Designing a minibinder against Partner of sld5

The surface this binder covers on Partner of sld5, from Anaeramoeba ignava, is built mostly of helices, with aromatic and aliphatic side chains set among polar and charged ones. The binder is a 63-residue, three-helix protein that lays its first and third helices against it. All structures and outcomes here are computed, and none is measured in an assay.

Target sequence: MNTEIGVELLKELQRTTEQLPKYDQSLVQKVIEETNRKQEQLHEMVKQKKYEDTISKTKLHILNYMIERNEQILTSYHLERGKKLIEMRWDFGSVIPNQIRENITQNEESFHHEYCQILEDYMNSLDLDLTQDHQPPSNDLYIEVRVLKDYGQIFIDGGQSIVELKKNSRLFLRRVDAENLIREGVLEHIISN

Starting binder: SDRRALVELLLTAYAFLEISERSDSPEAREAAESKFRAMERRVGDNPRAQRVLRRFRRRFDAR

Modelled complex:
């Protein structure tokens, strides 16, 4: 199932706590290919002018929802890996251990190098943190939520996207799109620990 | 803070570069181009943020 593959990708990364796992190019590629296939389906429906009746509008909405969910999963996967690379600077300093170097991409090595440079510049600027923040910055742009009540369709990303909130479904939403609904008791933040 | 914003920019640039390198579709490439342009607007005149983003932009453009 498409949702299970993407969730498996994220859960595998989150379960690994001691060492950054090898970049999972196979699963990433599968999610990208699925996304491309659904974009082709959406394009074909538009080309055939299947967008005016209620059934076709619903199919277009579902396709768009699946595309957006996969894009959110891909983004979250890479942001979580970046977070682990940030943590490596605090655990091992600016030198990447050889065992971990086999697990990362060239872009990830570049990212880690640039992060180390930012941190060094911060320390050299004499902008000392009086309360000292020893933790990497938060990278939680997307959170997984469970829908507690049937709420209908909502607009996210400034009205550019539509998602349907059906009771007991699980979604990845940007925190800014979810936080008011969490406060209202419509959504519950799922914390993977 | 400016440090936090710079790290968020770096993470975002890395993520979209990785995703775009693995997609062959013209639609995916155009979406990634749109994200890079949005990041460039967000950076404004900050010279360090521009330098970081330009490094990742060059890799994206080379594809």
């Amino acid at each position: 199932m498409n949702t299970e593959i993407g969730v498996e990708l994220l859960k595998e990364l989150q379960r690994t706590t001691e060492q950054l796992p090898k970049y999972d190019q196979s699963l990433v590629q599968k999610v990208i290919e699925e996304t491309n296939r659904k974009q082709e389906q959406l394009h074909e429906m538009v080309k055939q002018k299947k967008y005016e009746d209620t059934i076709s509008k619903t199919k277009l909405h579902i396709l768009n929802y699946m595309i957006e969910r996969n894009e959110q999963i891909l983004t979250s996967y890479h942001l979580e890996r970046g977070k682990k690379l940030i943590e490596m600077r605090w655990d091992f300093g600016s030198v990447i251990p050889n065992q971990i170097r086999e697990n990362i991409t060239q872009n990830e090595e570049s990212f880690h190098h640039e992060y180390c440079q930012i941190l060094e510049d911060y320390m050299n600027s004499l902008d000392l943190d009086l309360t000292q923040d020893h933790q990497p910055p938060s990278n939680d742009l997307y959170i997984e939520v469970r829908v507690l009540k049937d709420y209908g369709q909502i607009f996210i990303d400034g009205g550019q996207s539509i998602v349907e909130l059906k009771k007991n479904s699980r979604l990845f939403l940007r925190r800014v799109d979810a936080e008011n609904l969490i406060r209202e008791g419509v959504l519950e933040h799922i914390i993977s620990n | 803070s400016d440090r936090r914003a710079l790290v968020e920019l770096l993470l975002t640039a890395y993520a979209f570069l990785e995703i775009s390198e693995r997609s062959d579709s013209p639609e995916a490439r155009e979406a990634a181009e749109s994200k890079f342009r949005a990041m460039e607007r967000r950076v404004g005149d900050n010279p360090r943020a521009q330098r970081v983003l330009r490094r990742f932009r060059r890799r994206f453009d080379a594809r």

Each variant is made from, and compared with, the best design so far, called the parent. Edited residues always belong to the binder, and the residues they contact belong to the target.

1. Q: On helix 1, Ala15 grazes the target's His78 and Leu79. On helix 3, Arg55 forms a salt bridge with Glu114. Is the A15F, R55Y variant predicted to retain less affinity than the parent? A: Yes, far less, and it is dropped. It cannot be placed reliably on the target. Crowding by the phenyl ring or loss of the charge pair could be responsible.

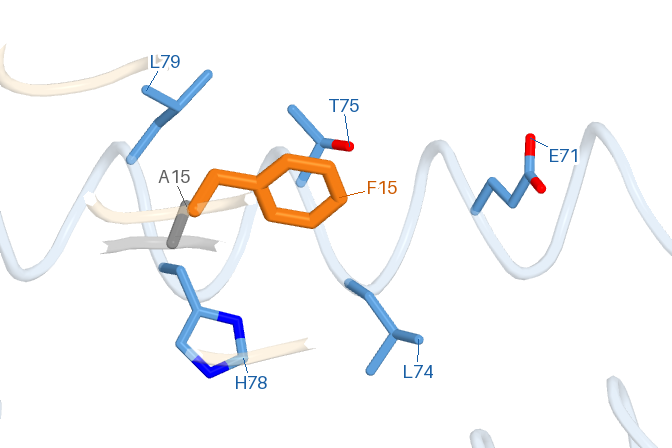
A15F near the target's Leu74, Thr75, His78 and Leu79, with the old side chain gray, the new one orange and target residues blue. Each close-up shows one of several predicted models, with close polar atoms joined by dashes; some don't hold up in repeat predictions, and the text doesn't count them.

2. Q: Leu10 lies against the target's Phe111, Glu114 and Tyr115, Ile19 against Leu74 and His78, and the loop residue Ser25 brushes Asn36 and Gln39. Do L10E, I19T and S25T increase, decrease or preserve predicted binding? A: They decrease it sharply, so the parent stays. Thr19 gains hydrogen bonds to Thr75 and His78, but Glu10 brings a negative charge close to Glu114, in largely hydrophobic surroundings. Repulsion and the cost of burying that charge may outweigh the new bonds.

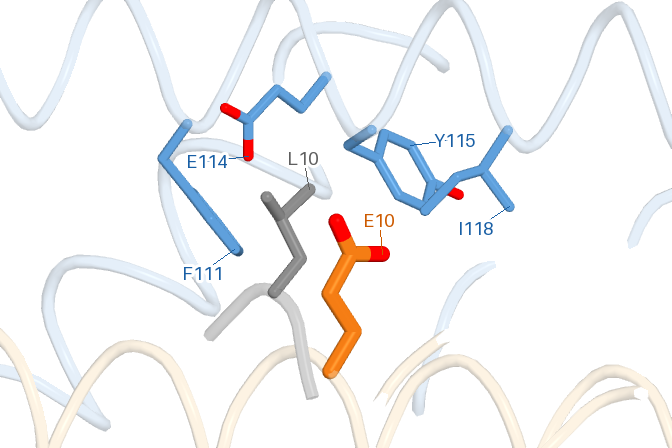
L10E beside the target's Phe111, Glu114, Tyr115 and Ile118.

3. Q: Besides Leu10 on the target's Phe111, helix 1 rests Leu11 on Gly82, Ile86 and Phe111, and Leu17 on Asn107. What binding outcome is expected from L10Y, L11D and L17Q? A: Likely badly impaired, and the edits are discarded. No dependable complex emerges. An aspartate on so nonpolar a patch is a natural suspect, though the other edits may contribute.

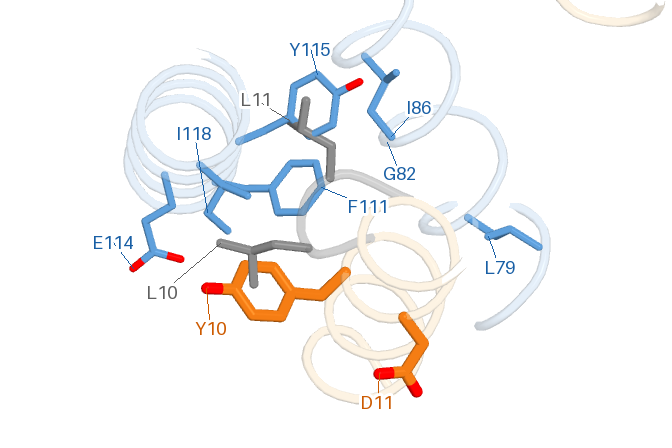
L10Y and L11D with the target's Gly82, Ile86, Phe111 and Tyr115.

4. Q: Early in helix 1, Arg3 leans on the target's Tyr122 and Val7 on Tyr115. Does the R3L, V7E variant retain less predicted affinity than the parent? A: No, it holds more and becomes the parent. Glu7 reaches Ile86 and hydrogen-bonds to Tyr115, while Leu3 only skims Ile118 and Leu119. Pairing a carboxylate with the tyrosine hydroxyl, which valine cannot do, is a plausible source of the gain, but neither edit is tested alone.

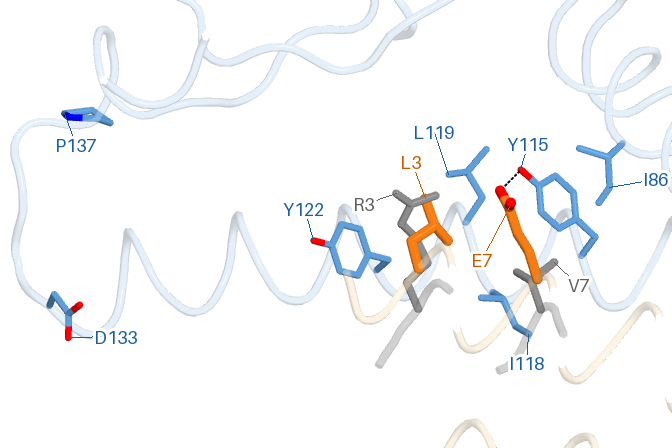
V7E and R3L among the target's Ile86, Tyr115, Ile118, Leu119 and Tyr122.

5. Q: Tyr14 touches the target's His78, Asn107, Glu108 and Phe111 and hydrogen-bonds to Glu108. Ser25 now bonds to Asn36, and Ala31 on helix 2 has no lasting contact. How do Y14L, S25T and A31R affect predicted binding? A: It is essentially unchanged, and the parent is kept. Leu14 holds on to Asn107, Glu108 and Phe111 without the hydrogen bond, Thr25 rests on Asn36, and Arg31 gains a salt bridge with Glu71. Either the lost bonds matter little or the bridge compensates.

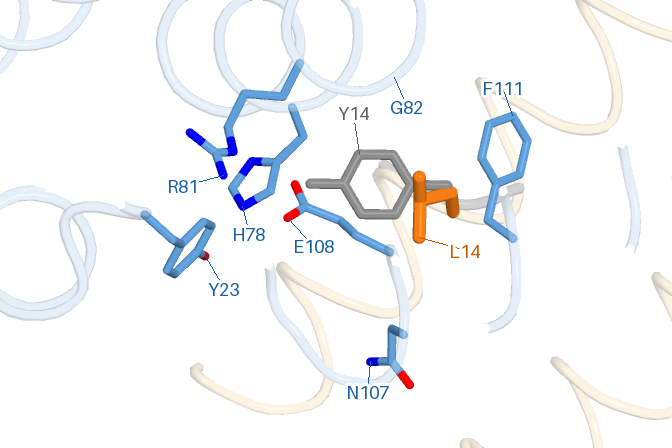
Y14L with the target's His78, Asn107, Glu108 and Phe111.

6. Q: Tyr14 still bonds to the target's Glu108, while on helix 3 Arg48 touches Asp121 and Arg59 bonds to Asn107 and Ser110. What is the expected outcome of Y14W, R48Y and R59N? A: Binding is likely impaired, so the variant is set aside. Trp14 reaches Gly82 but loses Asn107 and the Glu108 bond, Tyr48 bonds to Ser125, and Asn59 disengages. Removing arginines that face an acidic stretch of the target may cost as much as the larger ring.

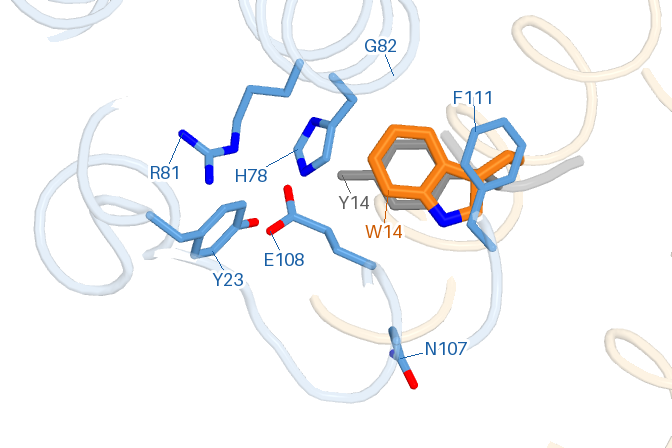
Y14W near the target's His78, Gly82, Glu108 and Phe111.

7. Q: Leu17 covers the target's Asn107, and on helix 3 Val52 meets Ile118 and Phe56 meets Phe111 and Glu114. Is the L17N, V52W, F56M variant predicted to retain less affinity? A: Yes, much less, and the parent stands. Asn17 loses contact, Met56 leaves Phe111 and only brushes Glu114, and Trp52 finds no partner beyond Ile118. Thinner packing may explain this, as may a bulky tryptophan straining the binder's fold.

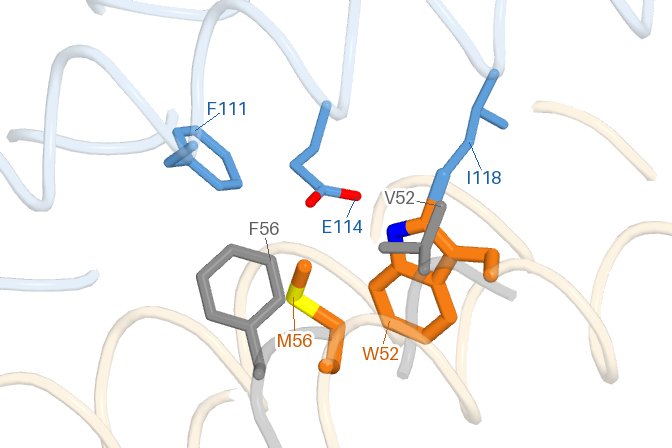
V52W and F56M opposite the target's Phe111, Glu114 and Ile118.

8. Q: Late in helix 1, Glu18 touches the target's Tyr23 and His78 and bonds to Thr105 and Asn107. Arg22 bonds to Tyr23 and, through a backbone hydrogen bond, to Gln29. Do E18D and R22I raise or lower predicted binding? A: They lower it greatly and are not kept. Asp18 preserves its bonds but sits near the like charge of Glu108. Ile22 trades hydrogen bonds for packing around Val28 and Ile32, and the binder's Tyr14 loses His78 and Glu108. The shorter side chains seem to unsettle this polar network.

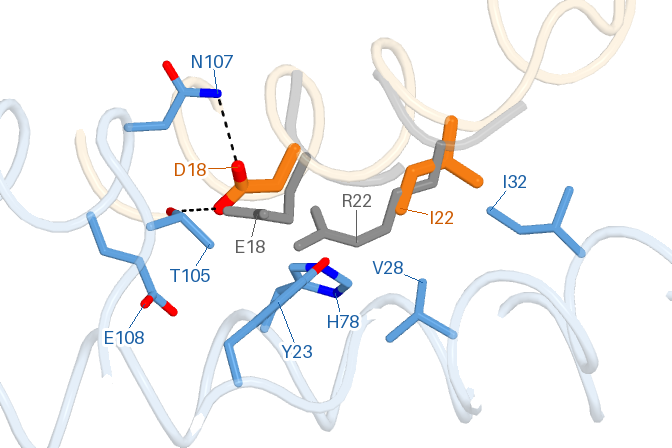
E18D and R22I with the target's Tyr23, Val28, Ile32, Thr105, Asn107 and Glu108.

9. Q: Leu17 lies on the target's Asn107, Glu18 bonds to Thr105 and Asn107, and Ile19 lies on Leu74 and His78. What is expected of L17P, E18F and I19E? A: Binding is likely severely impaired, and the parent remains. The variant finds no credible binding position. Proline probably disrupts helix 1, phenylalanine cannot make the glutamate's bonds, and Glu19 puts charge on a hydrophobic contact.

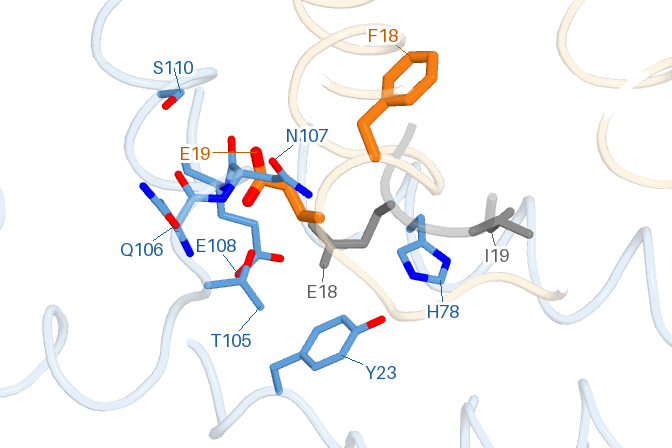
E18F and I19E, overlaid on the parent's pose, near the target's His78, Thr105 and Asn107.

10. Q: With Tyr14 bonded to the target's Glu108 and Leu17 against Asn107, does the Y14F, L17T variant retain less predicted affinity? A: Yes, it retains less and is dropped. Phe14 keeps Phe111 but loses His78 and the Glu108 bond, and Thr17 makes no stable contact. Since variant 5 tolerates losing that bond, suspicion leans toward Thr17, which is shorter and less suited to a helix.

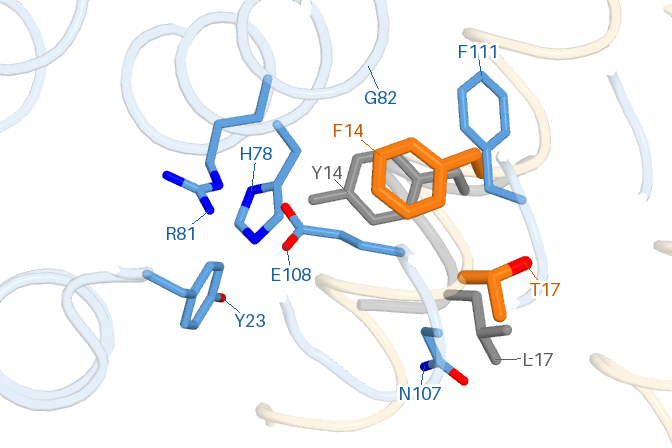
Y14F and L17T beside the target's Gly82, Asn107, Glu108 and Phe111.

11. Q: Thr12 grazes the target's Leu79, Glu21 bonds to Asn107, and Phe56 touches Phe111 and Glu114. How do T12K, E21Q and F56Y change predicted binding? A: They increase it, and this variant takes over as parent. Lys12 still only grazes Leu79, Gln21 keeps the bond, and Tyr56 touches just Glu114, with which the binder's Arg59 now forms a salt bridge. That bridge and a less negative binder may suit this acidic region, though no single edit can be credited.

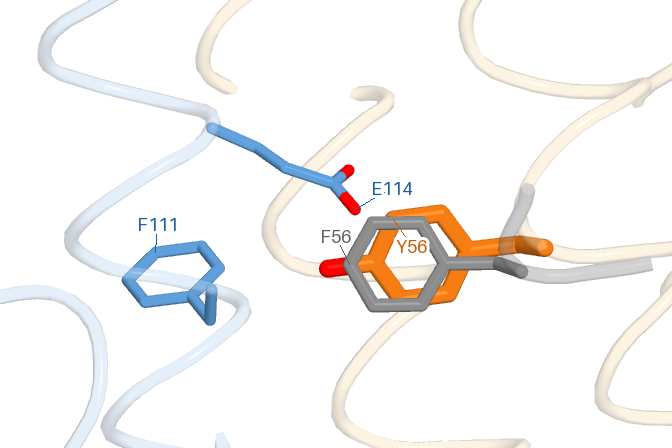
F56Y next to the target's Phe111 and Glu114.

12. Q: Leu11 sits against the target's Gly82, Lys83, Ile86 and Phe111, Ala15 skims His78 and Leu79, and Gln21 bonds to Asn107. What outcome is expected from L11M, A15H and Q21H? A: Binding is likely comparable, so the parent is retained. Met11 covers a similar patch, His21 keeps the bond, and His15 adds bonds to Thr75 and His78. Position 15 apparently has room for a polar ring, but the contacts do not explain why no gain follows.

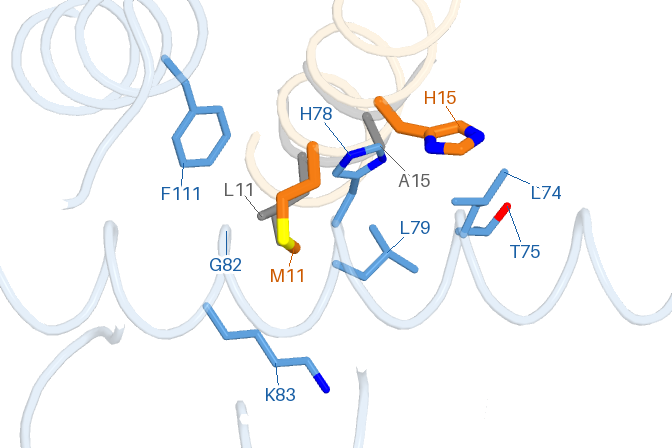
L11M and A15H with the target's Thr75, His78, Leu79, Gly82 and Phe111.

13. Q: Leu10 contacts the target's Phe111, Glu114 and Tyr115, Tyr14 touches His78 and Phe111 and bonds to Glu108, and Lys35 on helix 2 has no settled partner. Is the L10A, Y14L, K35R variant predicted to retain less affinity? A: No, it holds more and is the new parent. Ala10 touches only Phe111, Leu14 keeps Asn107, Glu108 and Phe111, and Arg35 brushes Glu71. Elsewhere, the binder's Ala15 settles on Leu79 and its Glu27 bonds to His43. Smaller side chains may let helix 1 seat better, although the edits' shares cannot be separated.

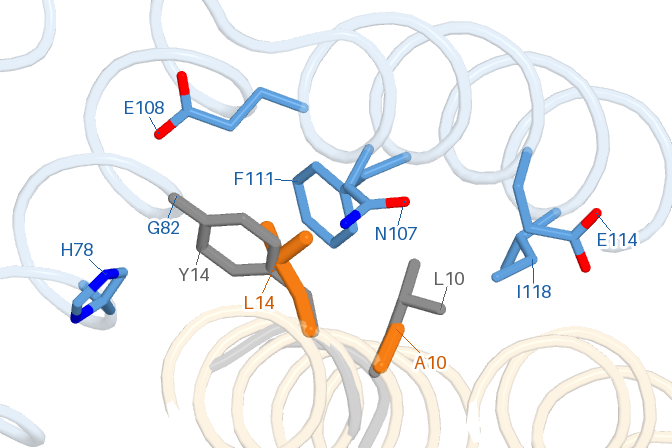
Y14L and L10A around the target's Asn107, Glu108, Phe111 and Glu114.

14. Q: Leu3 now rests on the target's Tyr122 and Ile19 on Leu74 and His78, while Arg22 bonds to Tyr23, Gln25 and Gln29. Do L3W, I19H and R22H strengthen or weaken predicted binding? A: They weaken it drastically and are discarded. The modelled placement is too uncertain to read contacts from. Histidine may be a poor substitute for both isoleucine's nonpolar surface and arginine's reach.

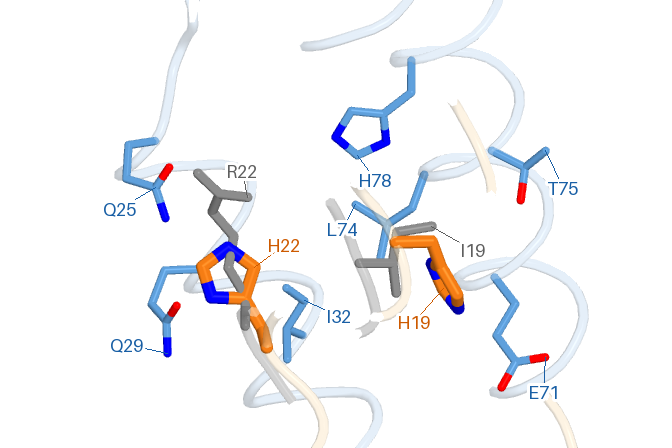
R22H and I19H near the target's Gln25, Gln29, Ile32, Leu74 and His78.

15. Q: Leu3 touches the target's Tyr122, Glu7 touches Ile86 and bonds to Tyr115, and Leu14 meets Asn107, Glu108 and Phe111. What is the expected outcome of L3F, E7V and L14Y? A: Binding is likely impaired, and the parent stays. Phe3 spreads from Tyr115 to Phe172 and Tyr14 regains the Glu108 bond, but Val7 loses the Tyr115 bond, and both it and the binder's Leu11 leave Ile86. Those losses may outweigh the added aromatic contact.

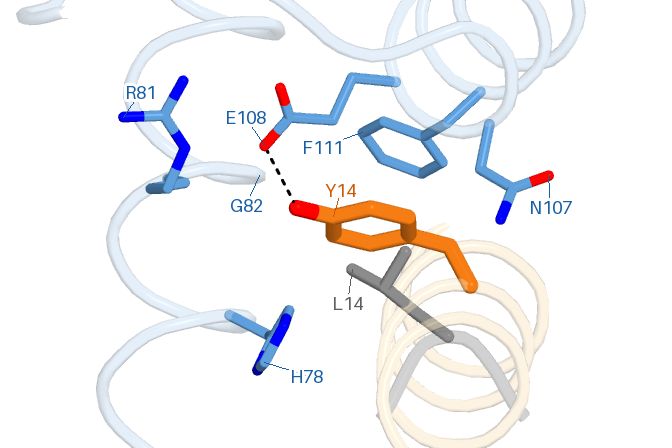
L14Y with the target's His78, Asn107, Glu108 and Phe111.

16. Q: Arg22 bonds to the target's Tyr23, Gln25 and Gln29, and Glu27 on helix 2 bonds to His43. Does the R22L, E27V variant retain less predicted affinity? A: Yes, it retains less and is not carried forward. Leu22 lies against Tyr23, Gln25, Val28 and Gln29 without bonding to them, and Val27 merely brushes Gln39. Packing alone seems not to replace the hydrogen bonds at this polar edge.

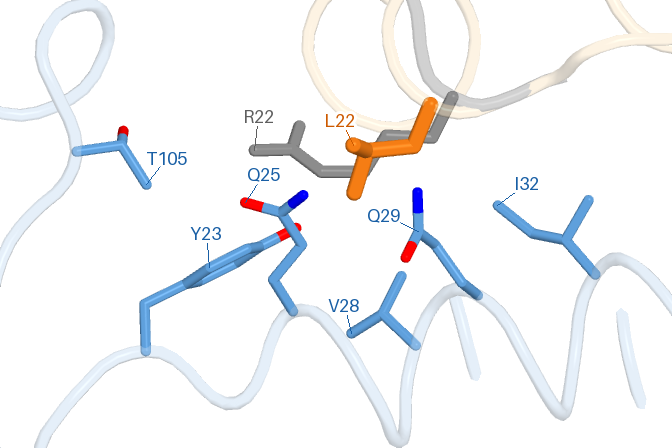
R22L among the target's Tyr23, Gln25, Val28 and Gln29.

17. Q: Leu3 rests on the target's Tyr122, Glu7 bonds to Tyr115, and Arg22 bonds to Tyr23, Gln25 and Gln29. How do L3V, E7N and R22Y affect predicted binding? A: It falls steeply, leaving the parent in place. No trustworthy bound arrangement appears. The edits may loosen both ends of helix 1 at once.

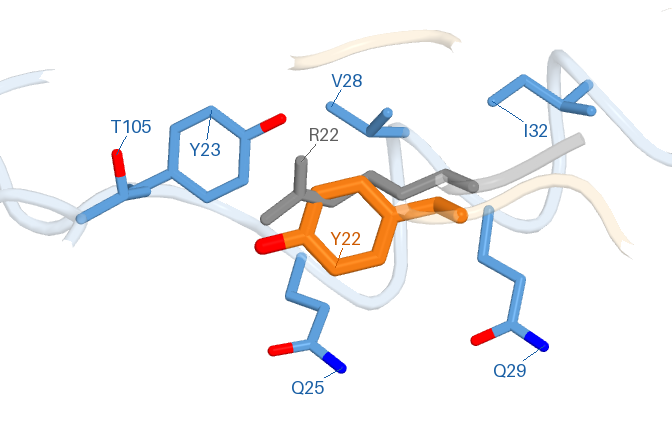
R22Y beside the target's Tyr23, Gln25, Val28 and Gln29.

The best design overall is variant 13, which carries R3L, V7E, L10A, T12K, Y14L, E21Q, K35R and F56Y. It is predicted to bind far better than the starting design, with a confidently modelled interface.

Final binder: SDLRALEELALKALAFLEISQRSDSPEAREAAESRFRAMERRVGDNPRAQRVLRRYRRRFDAR

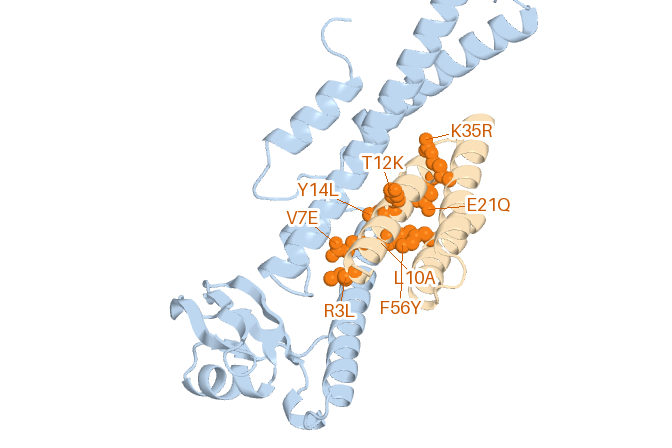
The final complex, with the target pale blue, the binder pale orange and side chains that differ from the start shown as orange spheres.

What does this target want? Every variant combines edits, so preferences at single positions are inferences. The predictions favor a first helix with modest nonpolar side chains along its middle: Ala10, Leu11 and Leu14 around the target's Phe111, Leu17 over Asn107, and Ile19 against Leu74 and His78. Leu3 and Leu6 extend that surface to Tyr122 and Ile118, and helix 3 supports it with Val52 on Ile118 and Arg55 on Glu114.

Around this core, the predictions favor long hydrogen-bonding side chains: Glu7 for the target's Tyr115, Glu18 for Thr105 and Asn107, Gln21 for Asn107, and Arg22 for Tyr23 and Gln25. They disfavor acids at binder positions 10, 11 and 19, polar residues or proline at 17, and every tested replacement of Glu18, Ile19 or Arg22. Extra bulk and extra contacts do not reliably improve predicted binding on this surface.